# Designing a minibinder for a Limnothrix DUF3349 domain-containing protein

Target: MLLPPAIRDYVKAQFPIEQQETVLGILVNYPQDPAATAHTEQVLMAALTLAGGNLGQLKAYVEVAIEDEAELLGWAAAEGMHP

Starting binder: MEEERQSERSEREFPLYQYLIKILEKKIEKVEEALKKKRGSRRERRRLRIFIEMLESLAEDARRGGASPEEVMRRAERIERRFKRRR

Predicted structure:
């Protein structure tokens, strides 16, 4: 599945170039519902924003999202990261 | 102005990074101890393991100088709030 431009642009802007393929690979492999693409984009953007350009943090936030997307979205909202 | 012969670019910040890394390592040890004692649900144990992963990643970033000491501190505080608020 191709990632939306907003996500690809964020990764290009915030992660070191040597990590960008790894980051995109993590996001492409995220469990997705084709009928809920906008929701999935919101969740992935929240994880990226919370991670702040740190690959290890991104991995951990993606693990949180896989278990409970609402919790991750709540954390992002608490930081003023309204998708 | 004494630093021309030294690796002075990070020397003032190096003790602060070492202090923050020690704090993070102590927090990791406390969570690992809690994980060993916890006989609760798989979800609770997985949550503690994720907490450890976040702290380890932050300590690694501090060792590499990837974020300022203030940023490392802010992220550590946010991580603790997120994981310590759940019951």
């Amino acid at each position: 599945m191709l990632l939306p431009p907003a996500i690809r642009d964020y990764v290009k802007a915030q992660f070191p170039i040597e990590q960008q393929e790894t980051v995109l690979g993590i996001l492409v492999n995220y469990p997705q519902d084709p009928a809920a693409t906008a929701h999935t984009e919101q969740v992935l953007m929240a994880a990226l924003t919370l991670a702040g350009g740190n690959l290890g943090q991104l991995k951990a936030y993606v693990e949180v999202a896989i278990e409970d997307e609402a919790e991750l979205l709540g954390w992002a909202a608490a930081e003023g990261m309204h998708p | 102005m004494e630093e021309e012969r030294q690796s002075e670019r990070s020397e003032r910040e190096f003790p602060l990074y070492q202090y923050l890394i020690k704090i993070l390592e102590k927090k990791i040890e406390k969570v690992e101890e809690a994980l060993k004692k916890k006989r609760g649900s798989r979800r609770e144990r997985r949550r503690l393991r994720i907490f450890i992963e976040m702290l380890e990643s932050l300590a690694e970033d501090a060792r590499r100088g990837g974020a300022s000491p203030e940023e490392v501190m802010r992220r550590a505080e946010r991580i603790e709030r997120r994981f310590k608020r759940r019951r």

The structures and outcomes here all come from computational prediction, and no binding has been measured.

## Binder positions near the target's Asn54 to Val64

May I ask whether asparagine in place of the binder's Asp61 is bad news for predicted binding? Yes, it is bad news. Asp61, on helix 3, only grazes the target's Asn54, yet without its charge the model cannot place the binder reliably. So faint a contact does not explain the loss, and the starting design remains the baseline.

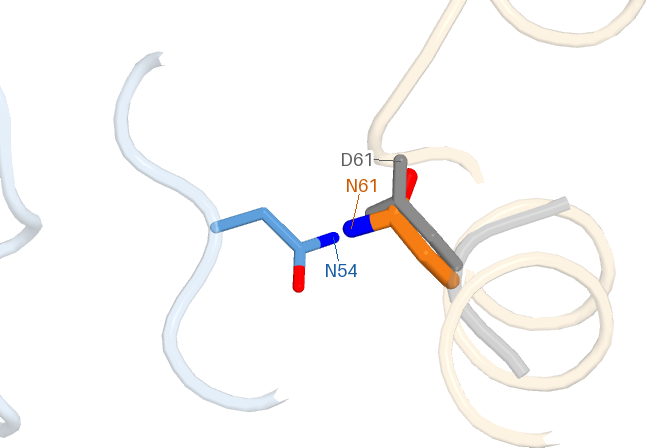
Asparagine (orange) in place of the binder's Asp61 (gray), overlaid on the earlier pose beside the target's Asn54 (blue). Only one of the repeated predictions is pictured each time, with dashes for its possible hydrogen bonds; the text goes by what most predictions agree on, which may be fewer bonds.

Does arginine in place of Ile79 make the binder less effective in the prediction? Yes, less effective. Ile79, on helix 4, lightly brushes the target's Gln57 and Tyr61, while the arginine variant has no dependable pose. A long, charged side chain may be hard to fit here.

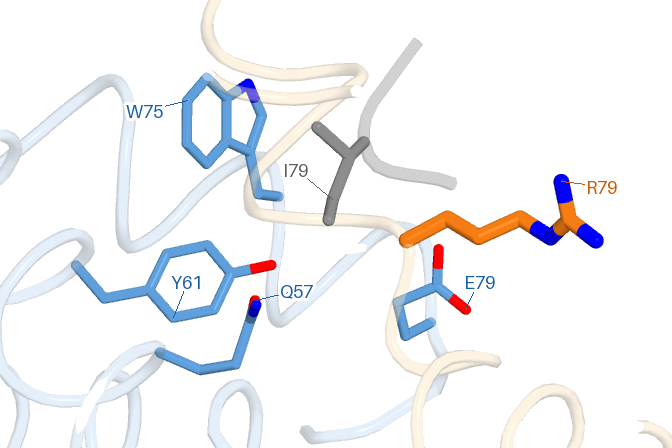
Arginine in place of Ile79, overlaid on the earlier pose, with the target's Gln57, Tyr61, Trp75 and Glu79.

Would a variant with leucine in place of Ile50 be expected to outcompete the baseline? Yes, plausibly it would, and it becomes the new baseline. Ile50, on helix 3, rests against the target's Ala60, Glu63 and Val64. Leucine gives up Val64, but the binder's Arg47 moves onto that residue and gains a salt bridge to the target's Glu67. Leucine branches farther from the backbone, which may suit the helix and leave its neighbor more room.

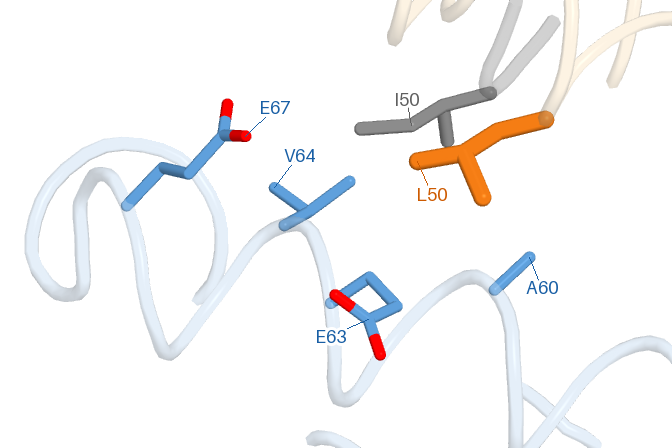
Leucine in place of Ile50, with the target's Ala60, Glu63, Val64 and Glu67.

## The flanks of the interface

How does predicted affinity change with lysine in place of Arg46, tyrosine in place of Phe51 and histidine in place of Arg82? It rises sharply, and all three swaps are carried forward. On helix 3, Lys46 preserves the salt bridge to the target's Glu67, and position 51 still makes no lasting contact. On helix 4, His82 loses arginine's salt bridge to the target's Glu79 but keeps the hydrogen bond to Tyr61 and now packs against that ring as well as Trp75. A compact ring may suit this aromatic patch, though the trial cannot apportion credit.

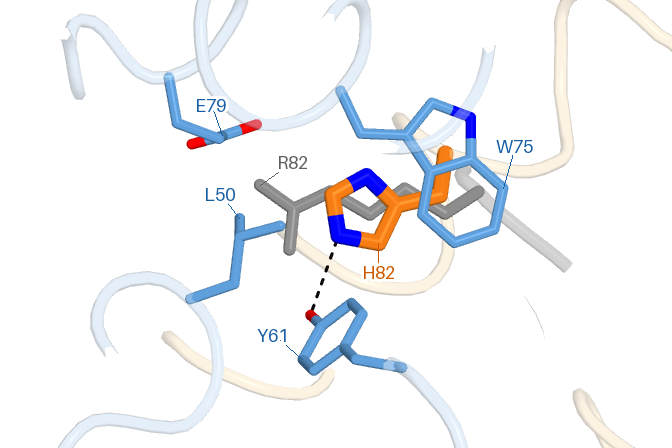
Histidine in place of Arg82, with the target's Leu50, Tyr61, Trp75 and Glu79.

Is it bad news for modelled binding to put leucine in place of Arg47, phenylalanine in place of Leu58 and lysine in place of Arg86? Yes, very bad news. In the baseline, both arginines form salt bridges with the target's Glu71, and Leu58 skims its Gln57. The variant cannot be placed with confidence. Removing a positive charge beside an acidic surface is one possible cause, and added bulk at position 58 is another.

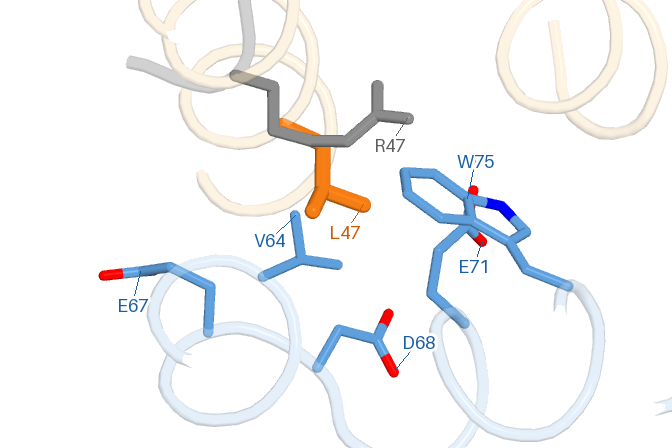
Leucine in place of Arg47, with the target's Val64, Glu67, Asp68, Glu71 and Trp75.

Do lysine in place of Phe14, proline in place of Gly65, arginine in place of Glu71 and leucine in place of Arg75 leave the binder less effective in the model? No, far more effective, and all four join the baseline. Positions 14 and 65 stay clear of the target. On helix 4, Arg75 gives up hydrogen bonds to the backbone of the target's Ala51 and Gly52, and its replacement leans on Asn54. The binder's position 71, previously out of contact, now hydrogen-bonds to the Gly52 backbone and rests on Gly53. Arginine and leucine thus share the target's loop, but no single swap can claim the gain.

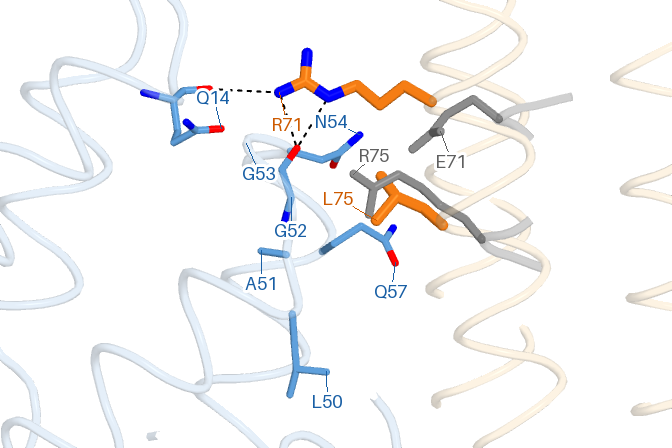
Leucine in place of Arg75 and arginine in place of Glu71, with target residues including Ala51, Gly52, Gly53 and Asn54.

Would lysine in place of Arg81 let the binder outcompete the baseline in the prediction? No, plausibly it would lose by a wide margin. Arg81, on helix 4, forms a salt bridge with the target's Glu79, whereas lysine holds no steady contact. The pose shifts, and the binder's Lys46 and Arg47 lose bridges to the target's Glu67 and Glu71, respectively. Arginine's longer reach and broader charged tip may help hold the binder in register.

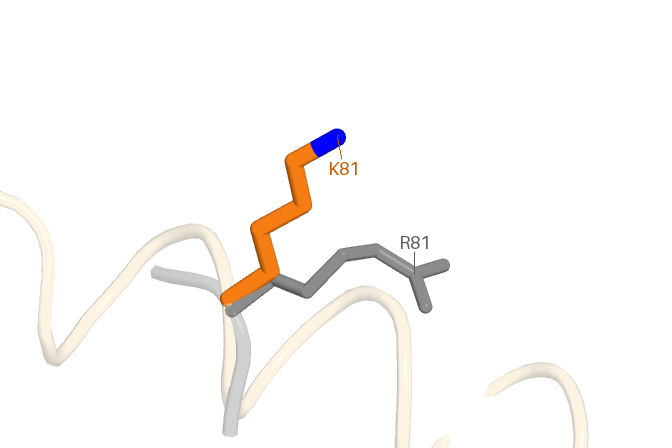
Lysine in place of Arg81, with the old binder overlaid on the new pose and no target residue near enough to draw.

## Helix 2 and the binder's tail

What happens to predicted affinity with proline in place of Glu25, aspartate in place of Lys27 and arginine in place of Glu29? It falls steeply, and no trustworthy pose emerges. None of these helix 2 residues has a steady hold on the target in the baseline, so contacts offer no explanation. Proline interrupts a helix's backbone hydrogen bonds and may disturb the binder's fold.

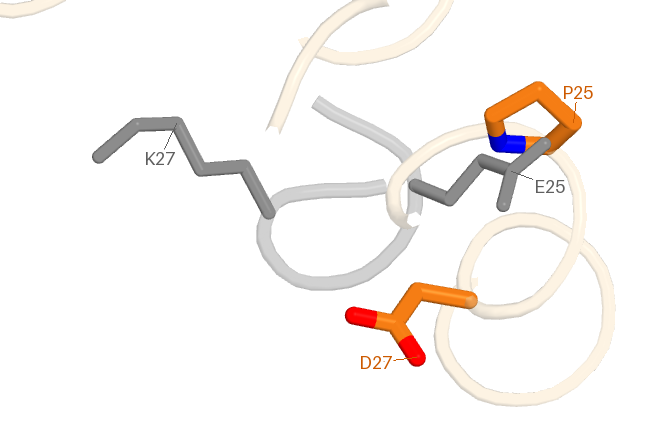
Proline in place of Glu25 and aspartate in place of Lys27, overlaid on the earlier pose, with no target residue near enough to draw.

Are arginine in place of Lys26, proline in place of Arg85 and lysine in place of Arg86 bad news for predicted binding? Yes, they are. Positions 26 and 86 have no stable contact before or after. Arg85, in the tail, lies against the target's Ala78 and pairs with its Glu79, and proline does neither. That loss may contribute, as may the binder's Arg47 slipping off the target's Val64 and Glu67.

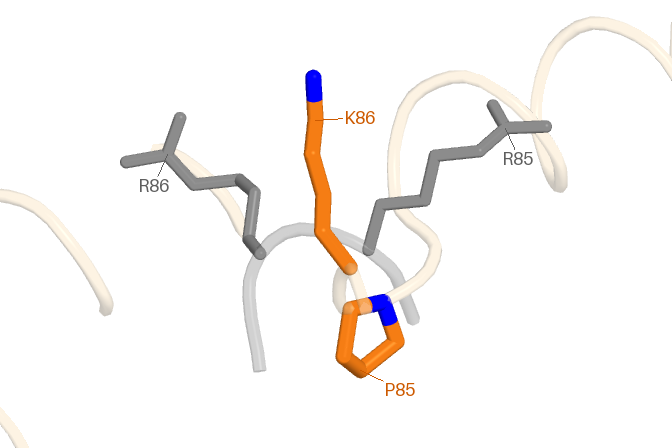
Proline in place of Arg85 and lysine in place of Arg86, with the old binder overlaid on the new pose and no target residue near enough to draw.

## Binder positions near the target's Glu67 to Glu79

Does tyrosine in place of Arg47 make the binder less effective, as modelled? Yes, less effective. Arginine lies across the target's Val64 and forms salt bridges with Glu67 and Glu71. Tyrosine hydrogen-bonds to Glu71 and packs against Trp75, but carries no charge. An aromatic contact seems a poor exchange for a positive charge beside these glutamates.

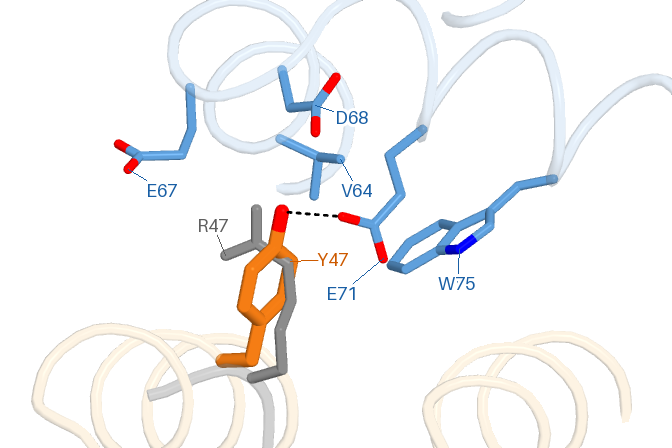
Tyrosine in place of Arg47, with the target's Val64, Glu67, Asp68, Glu71 and Trp75.

Would a variant with tyrosine in place of Arg43, lysine in place of Arg47, tryptophan in place of Leu50 and lysine in place of Arg71 be expected to beat the baseline? No, plausibly it would lose badly. The pose shifts, with Trp50 lying on the target's Val64 and Trp75, whereas leucine sat on Ala60. Positions 43 and 47 lose touch with the target's glutamates, and Lys71 merely grazes its Gly52. The large indole may push the helix out of position, though the other swaps could share the blame.

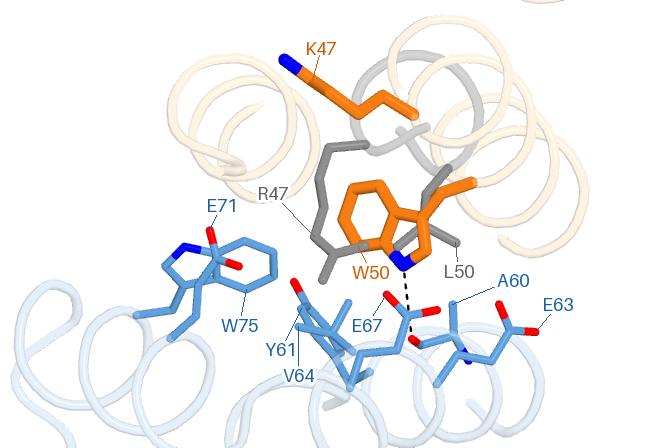
Tryptophan in place of Leu50 and lysine in place of Arg47, with target residues including Ala60, Val64, Glu67, Glu71 and Trp75.

How does predicted affinity respond to lysine in place of Arg43, tryptophan in place of Tyr51 and arginine in place of His82? It drops sharply, leaving no reliable pose. In the baseline, Arg43 only brushes the target's Glu67, Tyr51 meets its Trp75, and His82 engages its Tyr61 and Trp75. Earlier designs dock with Arg82, so crowding of this aromatic patch by the two larger side chains together is a possible, unproven cause.

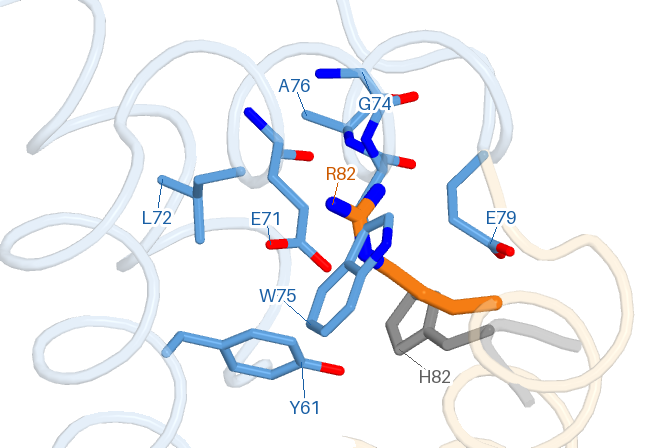
Arginine in place of His82, overlaid on the earlier pose, with target residues including Tyr61, Trp75 and Glu79.

Is the combination of glutamate in place of Arg43, phenylalanine in place of Leu75 and histidine in place of Arg86 bad news in the prediction? Yes, very bad news. The binder adopts a different pose. Phe75 settles on the target's Leu50, Tyr61 and Glu79, away from the Asn54 that leucine touched. Glu43 makes no lasting contact, and His86 only skims the target's Glu67. The ring may favor another site, while the new negative charge may be repelled by the acidic surface.

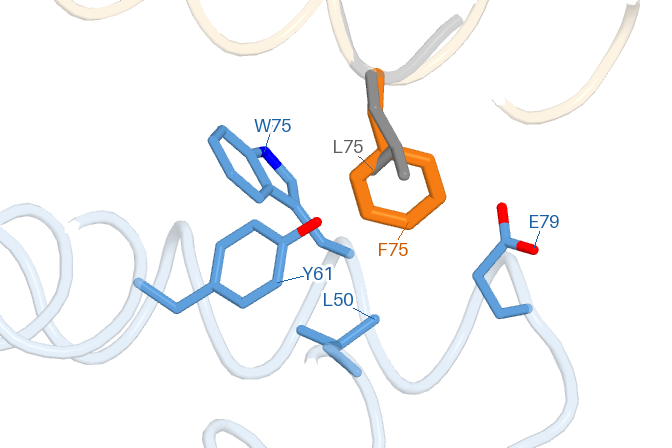
Phenylalanine in place of Leu75, with the old binder overlaid on the new pose, beside the target's Leu50, Tyr61, Trp75 and Glu79.

## The center of the interface and its edges

Does alanine in place of Ile79 render the binder less effective in the model? No, more effective, and this variant becomes the baseline. Both side chains only graze the target's Gln57 and Tyr61. Elsewhere, the binder's Lys46 gains a salt bridge to the target's Glu63 and Ser57 gains a hydrogen bond to its Asn54, although His82 loses its bond to Tyr61. A small residue may let the helices settle more comfortably, which also fits arginine's poor showing here.

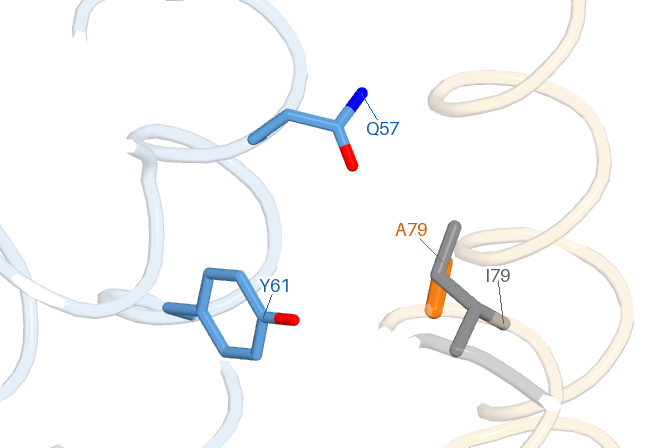
Alanine in place of Ile79, with the target's Gln57 and Tyr61.

Would alanine in place of Leu75 be predicted to outcompete the baseline? No, plausibly it would lose. Leucine lightly touches the target's Leu50, Ala51, Gly52, Asn54 and Gln57, while alanine just reaches Gln57. The binder's Arg78 also loses its salt bridge to the target's Glu79. Leucine probably fills a shallow hollow where light contacts add up.

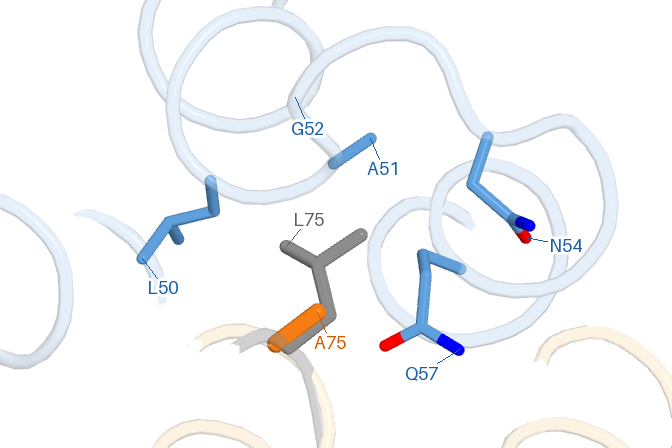
Alanine in place of Leu75, with the target's Leu50, Ala51, Gly52, Asn54 and Gln57.

What becomes of predicted affinity with methionine in place of Ile21, lysine in place of Arg43 and lysine in place of Arg63? It holds about steady, and the baseline stays. Positions 21 and 63 remain out of contact. Arg43 now bridges to the target's Glu67 and Glu71, and lysine keeps the Glu71 pairing. Either positive side chain appears adequate at this edge.

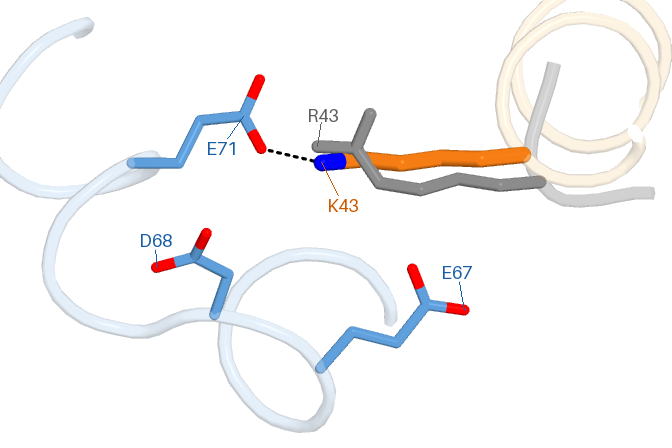
Lysine in place of Arg43, with the target's Glu67, Asp68 and Glu71.

Is valine in place of the binder's Arg71 bad news for computed binding? No, neither good nor bad, and the swap is not kept. Arginine hydrogen-bonds to the backbone of the target's Gly52 and Gly53, while valine makes no steady contact. Such bonds may add little because water can satisfy the same groups. This cautions against crediting them for the gain when Arg71 arrived.

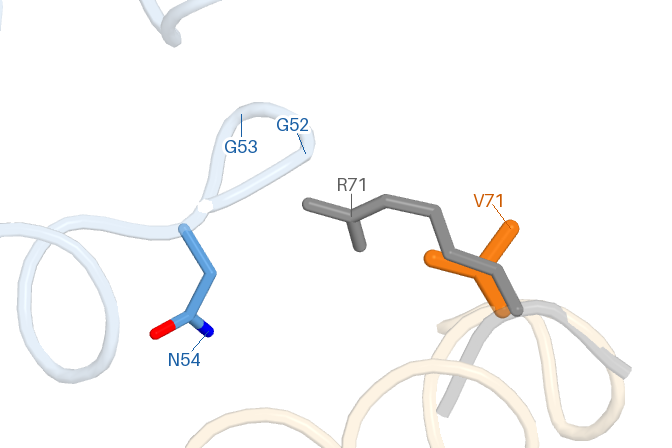
Valine in place of Arg71, with the target's Gly52, Gly53 and Asn54.

Do phenylalanine in place of Leu50, glutamine in place of Met54, histidine in place of Ala79 and glutamine in place of Phe83 make the binder less effective in the prediction? Yes, far less effective, with no credible pose. In the baseline, Leu50, Met54 and Phe83 together cover the target's Ala60, Tyr61, Val64 and Trp75. The glutamines bring polar groups to this largely hydrophobic patch, and the rings at positions 50 and 79 add bulk. Any of these could be responsible.

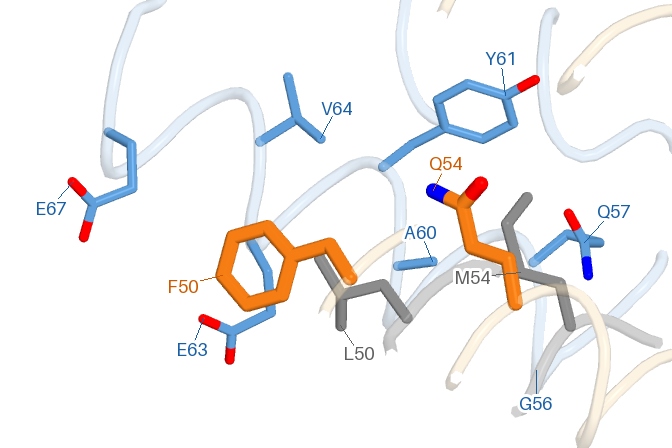
Glutamine in place of Met54 and phenylalanine in place of Leu50, overlaid on the earlier pose, with target residues including Gln57, Ala60, Tyr61 and Val64.

Would lysine in place of Arg47, on its own, be expected to outcompete the baseline? Plausibly not; they look evenly matched, and arginine stays. Lysine gives up the target's Val64 and Glu67 but keeps the Glu71 salt bridge and rests on Trp75. Given the loss with tyrosine, positive charge seems to matter more here than exact shape.

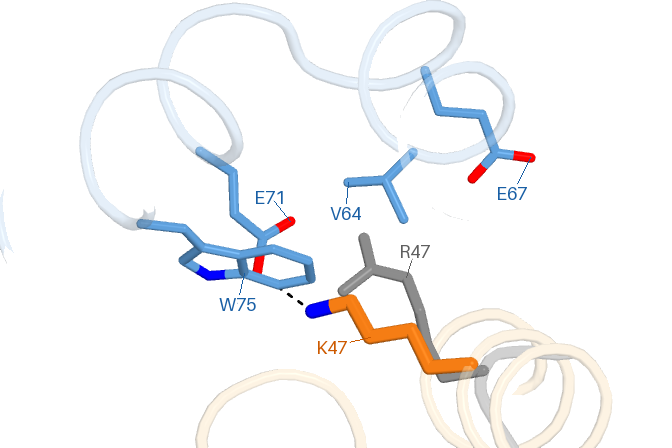
Lysine in place of Arg47, with the target's Val64, Glu67, Glu71 and Trp75.

## The whole interface

The best design is the baseline that gained Ala79. It also carries Lys14, Lys46, Leu50, Tyr51, Pro65, Arg71, Leu75 and His82, and is predicted to bind far better than the starting design, with a confidently modelled interface.

Final binder: MEEERQSERSEREKPLYQYLIKILEKKIEKVEEALKKKRGSRRERKRLRLYIEMLESLAEDARRPGASPERVMRLAERAERHFKRRR

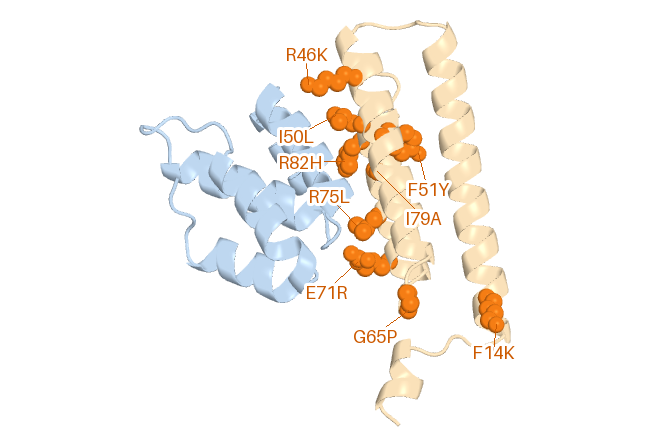
The final complex, with the target pale blue, the binder pale orange and side chains that differ from the start as orange spheres.

The predictions favor a hydrophobic center flanked by positive charge. The binder's Leu50, Met54 and Phe83 cover the target's Ala60, Tyr61, Val64 and Trp75, with His82 alongside Trp75. Leucine is preferred to isoleucine at binder position 50 and to alanine at 75, while position 79 does best small. Near the target's Asn54, the binder's Ser57 and Asp61 supply hydrogen bonds, and aspartate fares better than asparagine at 61.

On one flank, binder positions 43, 46 and 47 face the target's Glu63, Glu67 and Glu71, and either arginine or lysine appears to serve. On the other, the binder's Arg78 and Arg81 pair with the target's Glu79, and position 81 strongly favors arginine over lysine. The binder's Arg71 looks dispensable.

The predictions argue against removing the charge at position 47 or putting arginine at 79. With less certainty, since these swaps come in groups, they also discourage large rings at 50, 51, 58 and 75, polar residues at 54 and 83, a negative charge at 43, and proline in helix 2 or at position 85.